User: What surface of the target does this antibody Fv cover? The target is a lactate/malate dehydrogenase N-terminal domain-containing protein from rosids.

Target sequence: MCSQEEETKSWKKLINIAVSGAAGMISNHLLFKLAAGEVFGPDQPIALKLLGSERSFQALEGVAMELEDSLFPLLREVSIGIDPYDVFQDVEWALLIGAKP

Starting design: VH: EVQLVESGGDLVKPGGSLKLSCAASGFTIDYYWMSWVRQTPDKRLEWVATISLRSTYIYYPDTVKGRFTISRDNAKNTLYLQMSSLKSEDTAMYYCTRLLEIGGGALLVIDYWGQGTSVTVSS VL: NIMMTQSPSSLAVSAGEKVTMNCKSSQSVLESKININLLAWYQQKPGQSPKLLIYWASTRYSGVPDRFTGSGSGTDFTLTISSVQTEDLAVYYCHQDFSATSSTFGGGTKLEIK

Reply: It covers a surface made mostly of loops. The heavy chain meets the charged pair E54 and R55 and reaches S20 and G21. Both chains gather around the stretch from I82 to F88, especially Y85, and the light chain extends over V91, A94, L96 and P101.

Binder residues carry H: for the heavy chain or L: for the light chain, and target residues have no prefix. Numbering runs sequentially along each chain. All structures and outcomes here are model predictions, untested by experiment.

User: What happens with H:E101Q and L:I34F together?

Reply: Predicted binding is much weaker than for the parent, meaning the best design so far, here the starting one. In the parent, H:E101 only grazes S53, while L:I34 in CDR-L1 rests against F88, A94 and L96. The variant has no reliable pose. A phenyl ring may be too bulky for that hydrophobic patch, but the loss of charge in CDR-H3 could also matter.

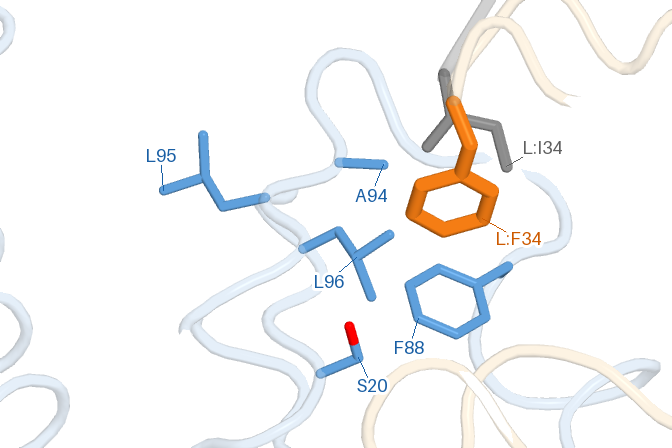
L:I34F near F88, A94 and L96, with the old side chain in gray, the new one in orange and target residues in blue. The close-ups each come from a single predicted structure, whose polar contacts are dashed; the description keeps to bonds found in a majority of the models.

User: And H:Y59I with L:I36V?

Reply: This pair is predicted to be severely damaging. H:Y59 in CDR-H2 hydrogen-bonds to D83 and lies against Y85, whereas L:I36 hardly reaches L96. Isoleucine has neither the ring nor the hydroxyl, so the tyrosine's loss is the likelier cause. That remains an inference, since both residues change and the variant cannot be placed with confidence.

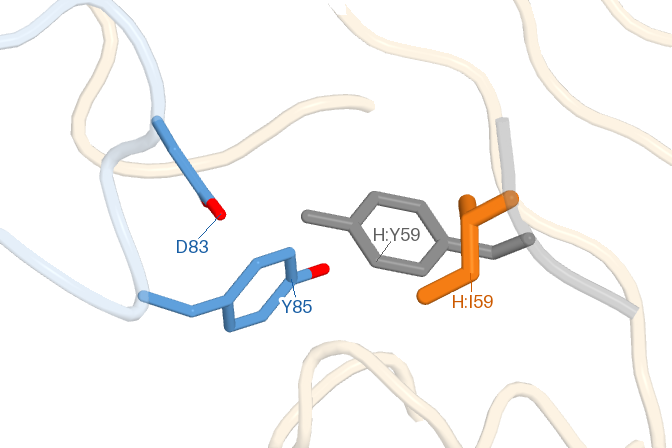
H:Y59I beside D83 and Y85.

User: What about H:Y59D combined with L:K33Y?

Reply: Predicted binding is far weaker, with no dependable pose. Aspartate would put a negative charge near D83, where H:Y59 offers a hydrogen bond. The other substitution removes L:K33, which hydrogen-bonds to the backbone of F88 and V91 and leans on V91. Either change could be responsible.

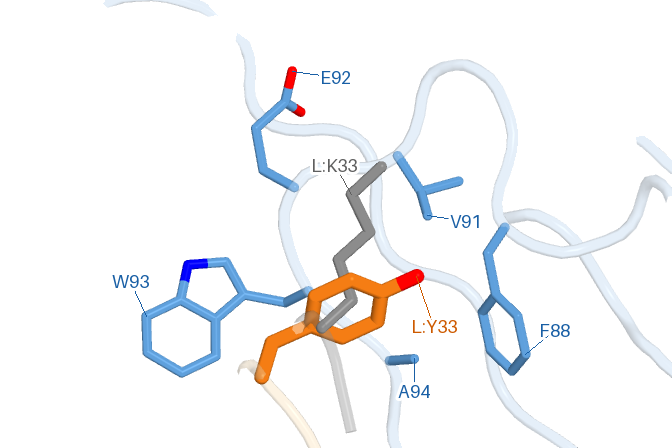
L:K33Y near F88 and V91, with the variant laid onto the parent's pose.

User: How does H:G104Y fare?

Reply: It is predicted to be tolerated, with no real gain. This CDR-H3 glycine makes a backbone-to-backbone hydrogen bond with G21. Tyrosine instead packs against G21 and G98 and hydrogen-bonds to the G98 backbone. Elsewhere, H:T56 gains a backbone hydrogen bond to E54, but H:R54 comes close to the like-charged R55. The gains and costs may cancel, and the starting design remains the parent.

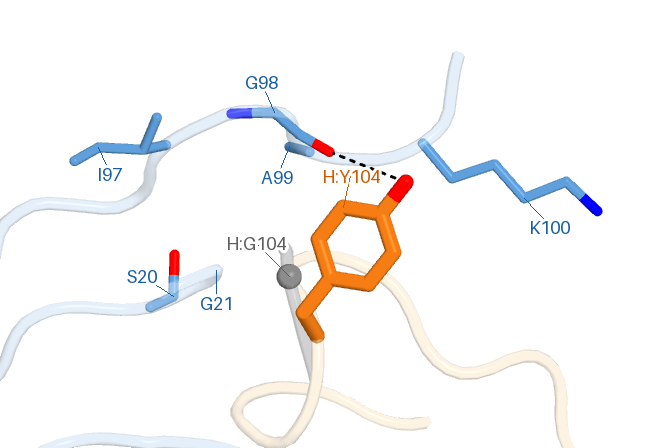
H:G104Y with G21 and G98.

User: What does H:Y57R do?

Reply: Predicted binding is about the same. H:Y57 in CDR-H2 lies against I82 and D83. Arginine keeps the D83 contact and adds a salt bridge there, but lets go of I82, while H:E101 settles against S53. The charge pair seems only to make up for the lost ring packing, and the substitution is not kept.

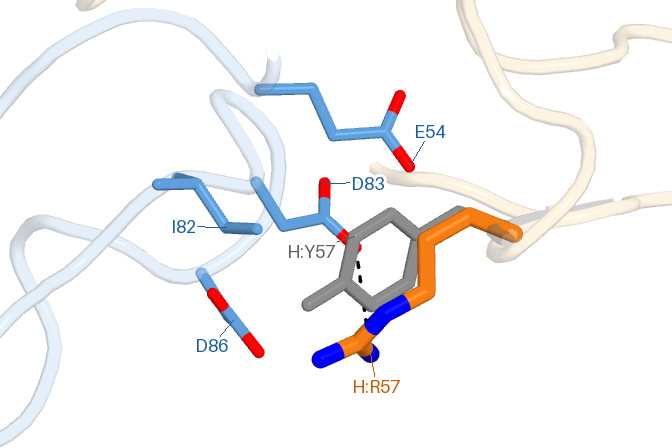
H:Y57R near I82 and D83.

User: And H:R54G?

Reply: The substitution is predicted to be tolerated, leaving the parent in place. H:R54 packs against E54 and hydrogen-bonds to it through the backbone. Glycine loses the packing and keeps the bond. This suggests that the arginine side chain contributes little overall, perhaps because the acidic E54 has the basic R55 right next to it.

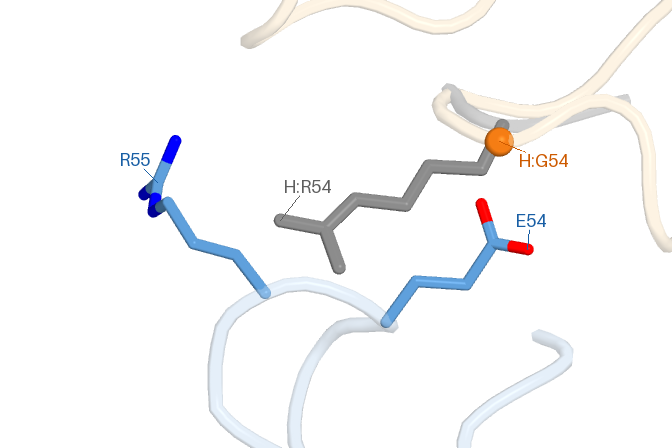
H:R54G beside E54 and R55.

User: What about H:Y31D?

Reply: Predicted binding is stronger, and this variant becomes the parent. In CDR-H1, the tyrosine simply rests against R55, whereas aspartate forms a salt bridge with it. With no other contact changing, the likely explanation is that a carboxylate complements this arginine better than an aromatic ring does.

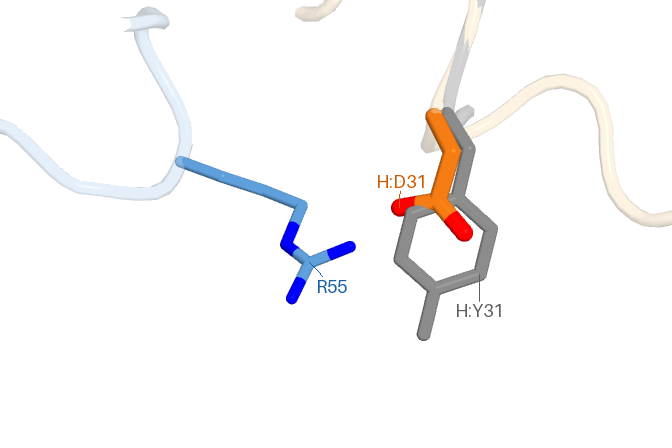
H:Y31D facing R55.

User: How does H:G103F do on that background?

Reply: It is predicted to be advantageous and is carried forward alongside H:Y31D. The glycine makes a backbone hydrogen bond to S20. Phenylalanine gives that up and packs against L96 and G98, where a leucine side chain and an unobstructed glycine backbone plausibly suit a flat, nonpolar ring.

The surrounding contacts shift too. H:G104 switches its backbone hydrogen bond from G21 to S53, H:L100 meets P101, and H:T56 gains a backbone hydrogen bond to E54. Meanwhile H:W33 loses contact with D83, and H:A106 with F88. The benefit may therefore come from the reseating of CDR-H3 as well as from the ring.

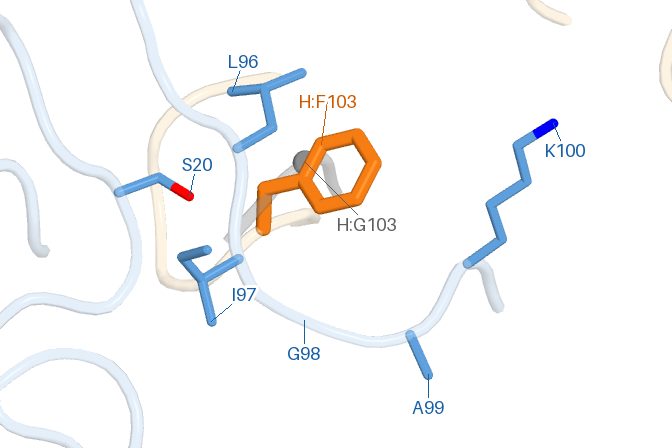
H:G103F with S20, L96 and G98.

User: What if that position becomes methionine, H:F103M?

Reply: Predicted binding is weaker, so phenylalanine stays. Methionine still touches L96 but misses G98. The backbone bond to S20 returns, as does the contact between H:A106 and F88, while H:L100 and H:I102 leave P101 and H:G104 loses its bond to S53. The loop appears to slip partway back to its earlier arrangement, suggesting that shape matters here as well as hydrophobicity.

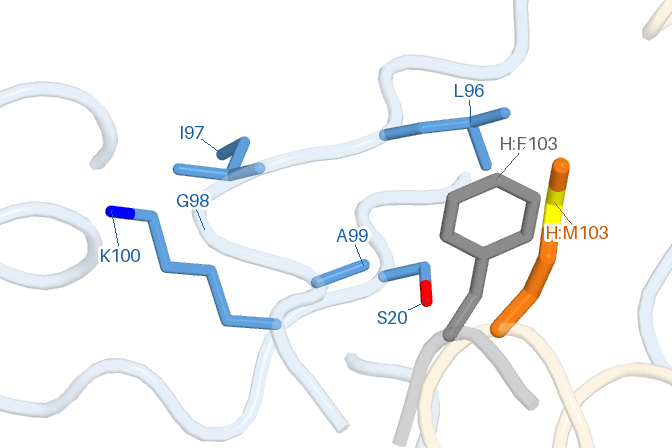
H:F103M near S20, L96 and G98.

User: What is the effect of H:L108K?

Reply: It is predicted to be highly damaging. H:L108 in CDR-H3 sits against the rings of P84 and Y85, and lysine holds on only to P84. H:W33 also loses Y85, and the bond between H:G104 and S53 disappears. A charged group is probably costly in this nonpolar cluster and unsettles its neighbors.

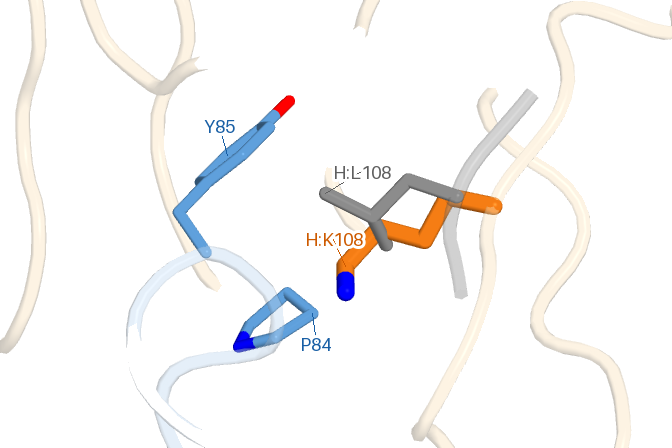
H:L108K against P84 and Y85.

User: And H:R54Y together with H:I110M?

Reply: The pair is predicted to be advantageous, and both substitutions pass into the new parent. H:Y54 keeps the arginine's backbone bond and packing with E54 and also lies against R55, while H:T56 now packs against E54. Position H:110 in CDR-H3 has no persistent target contact as either isoleucine or methionine.

A neutral ring plausibly suits R55 better than another positive charge. Since removing the charge with glycine brings no predicted gain, the added packing may be what counts. However, an indirect effect of H:M110 cannot be excluded, so the credit belongs to the pair.

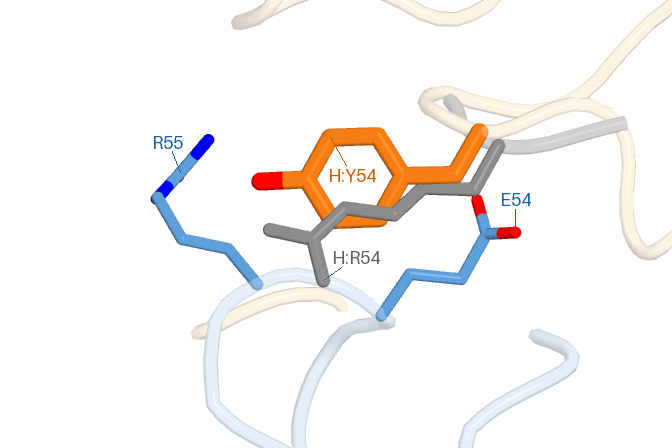
H:R54Y beside E54 and R55.

User: How does H:L108K behave in this parent?

Reply: Predicted binding is again much weaker. The leucine still rests on P84 and Y85 in the parent, but with lysine no convincing pose emerges. A large penalty on both backgrounds supports the inference that this spot is unsuited to a positive charge.

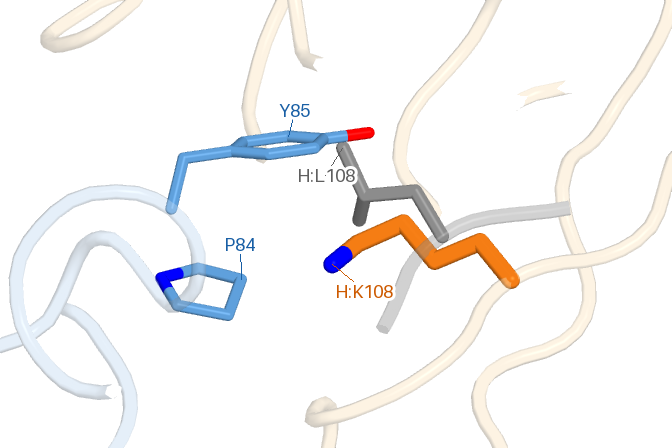
H:L108K in the updated parent, with P84 and Y85.

User: What about H:L108I?

Reply: Isoleucine is predicted to be tolerated, with essentially no change. It packs against P84 and Y85 just as leucine does. Set beside lysine, this suggests that the site needs a hydrophobic side chain of about this size but is flexible about its branching. The parent keeps its leucine.

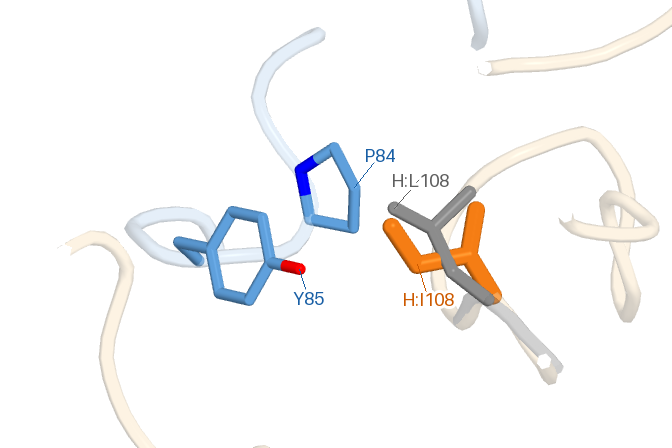
H:L108I against P84 and Y85.

User: What comes of H:A106S with L:D97N?

Reply: Together they are predicted to be severely damaging. H:A106 in CDR-H3 lightly brushes S20, L51, P84, V87 and F88, and serine packs against F88. In CDR-L3, asparagine preserves both the hydrogen bond and the packing that L:D97 makes with Y85. Elsewhere, the bond from H:G104 to S53 is lost.

These modest changes do not account well for so large a drop. A hydroxyl in mostly nonpolar surroundings could be costly, as could neutralizing the aspartate, and this variant cannot separate the two.

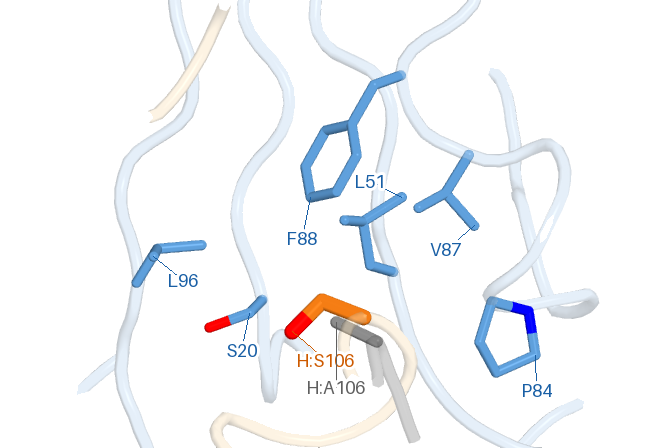
H:A106S among S20, L51, P84, V87 and F88.

User: And L:I34M?

Reply: Predicted binding is weaker, so isoleucine stays. Both side chains pack against F88 and L96. L:K33 gains contact with V91, while H:T56 stops packing against E54. The contacts offer no clear explanation, though a compact, branched side chain may fit this patch better than a longer, more flexible one.

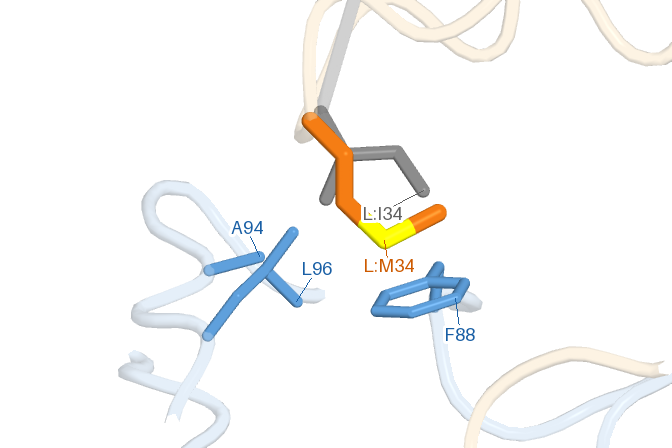
L:I34M near F88, A94 and L96.

User: What does L:F98V do?

Reply: It is predicted to be tolerated without improving on the parent, and it is not adopted. Whether phenylalanine or valine, this CDR-L3 residue only skims Y85. It probably lies too far toward the rim of the interface for its size to matter much.

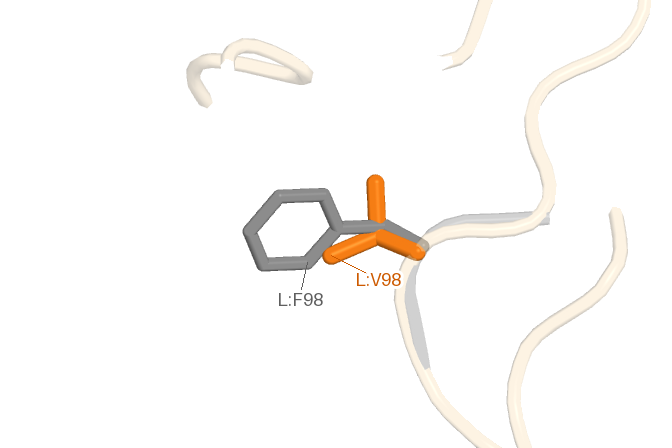
L:F98V, with no target residue close enough to be drawn.

User: How about H:F103S?

Reply: Serine is predicted to be damaging, and the parent stands. Like methionine, it touches L96, misses G98 and restores the backbone bond to S20. H:I102 loses P101, H:G104 loses its bond to S53, and H:T56 no longer packs against E54. Glycine, methionine and serine all make the S20 bond and all fall short of phenylalanine in predicted binding, so the arrangement supported by the ring seems worth more than that bond.

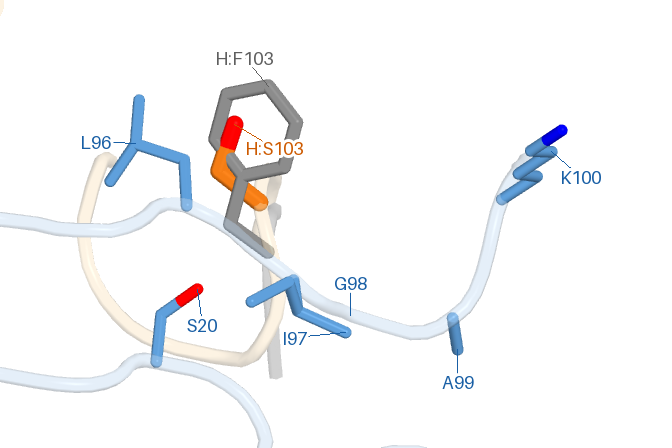
H:F103S near S20, L96 and G98.

User: Which design comes out best overall?

Reply: The one carrying H:Y31D, H:R54Y, H:G103F and H:I110M. Its predicted binding is much stronger than that of the starting design, and its interface is modeled with confidence.

Final design: VH: EVQLVESGGDLVKPGGSLKLSCAASGFTIDDYWMSWVRQTPDKRLEWVATISLYSTYIYYPDTVKGRFTISRDNAKNTLYLQMSSLKSEDTAMYYCTRLLEIFGGALLVMDYWGQGTSVTVSS VL: NIMMTQSPSSLAVSAGEKVTMNCKSSQSVLESKININLLAWYQQKPGQSPKLLIYWASTRYSGVPDRFTGSGSGTDFTLTISSVQTEDLAVYYCHQDFSATSSTFGGGTKLEIK

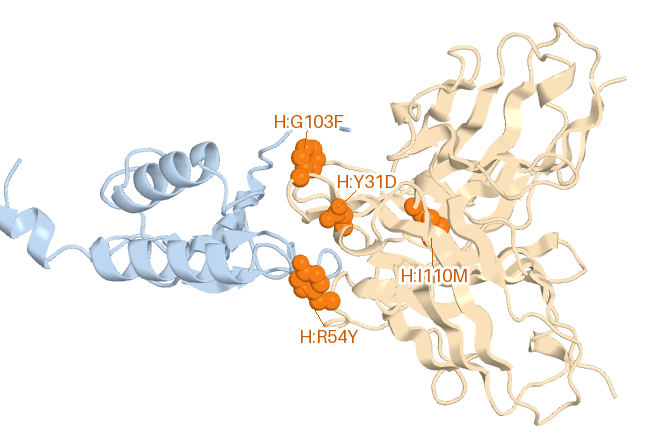
The whole final complex, with the target in pale blue, the binder in pale orange and the side chains that differ from the start as orange spheres.

User: So what does this target want from a binder?

Reply: At E54 and R55, the predictions favor an acidic H:31 to pair with the arginine, while CDR-H2 hydrogen-bonds to E54 through H:S52, H:T56 and its backbone. Tyrosine at H:54 fits there too, although its predicted benefit is seen only together with H:M110.

At L96 and G98, they favor an aromatic ring at H:103 over glycine, serine or methionine. With phenylalanine there, H:G104 bonds to S53, and H:L100 and H:I102 rest on P101.

At P84 and Y85, they favor leucine or isoleucine at H:108, in a cluster with H:W33, H:Y59 and L:D97. At F88 and L96, they favor keeping the branched L:I34, next to the backbone hydrogen bonds made by L:K33.

The clearest thing to avoid is lysine at H:108, and methionine at L:34 is also disfavored. Replacing H:Y59, L:K33, H:A106 or L:D97, or introducing H:E101Q or L:I34F, calls for caution, although the evidence there comes only from paired substitutions. H:57, L:98 and, in the starting design, H:104 accept the replacements tried, but with no predicted gain.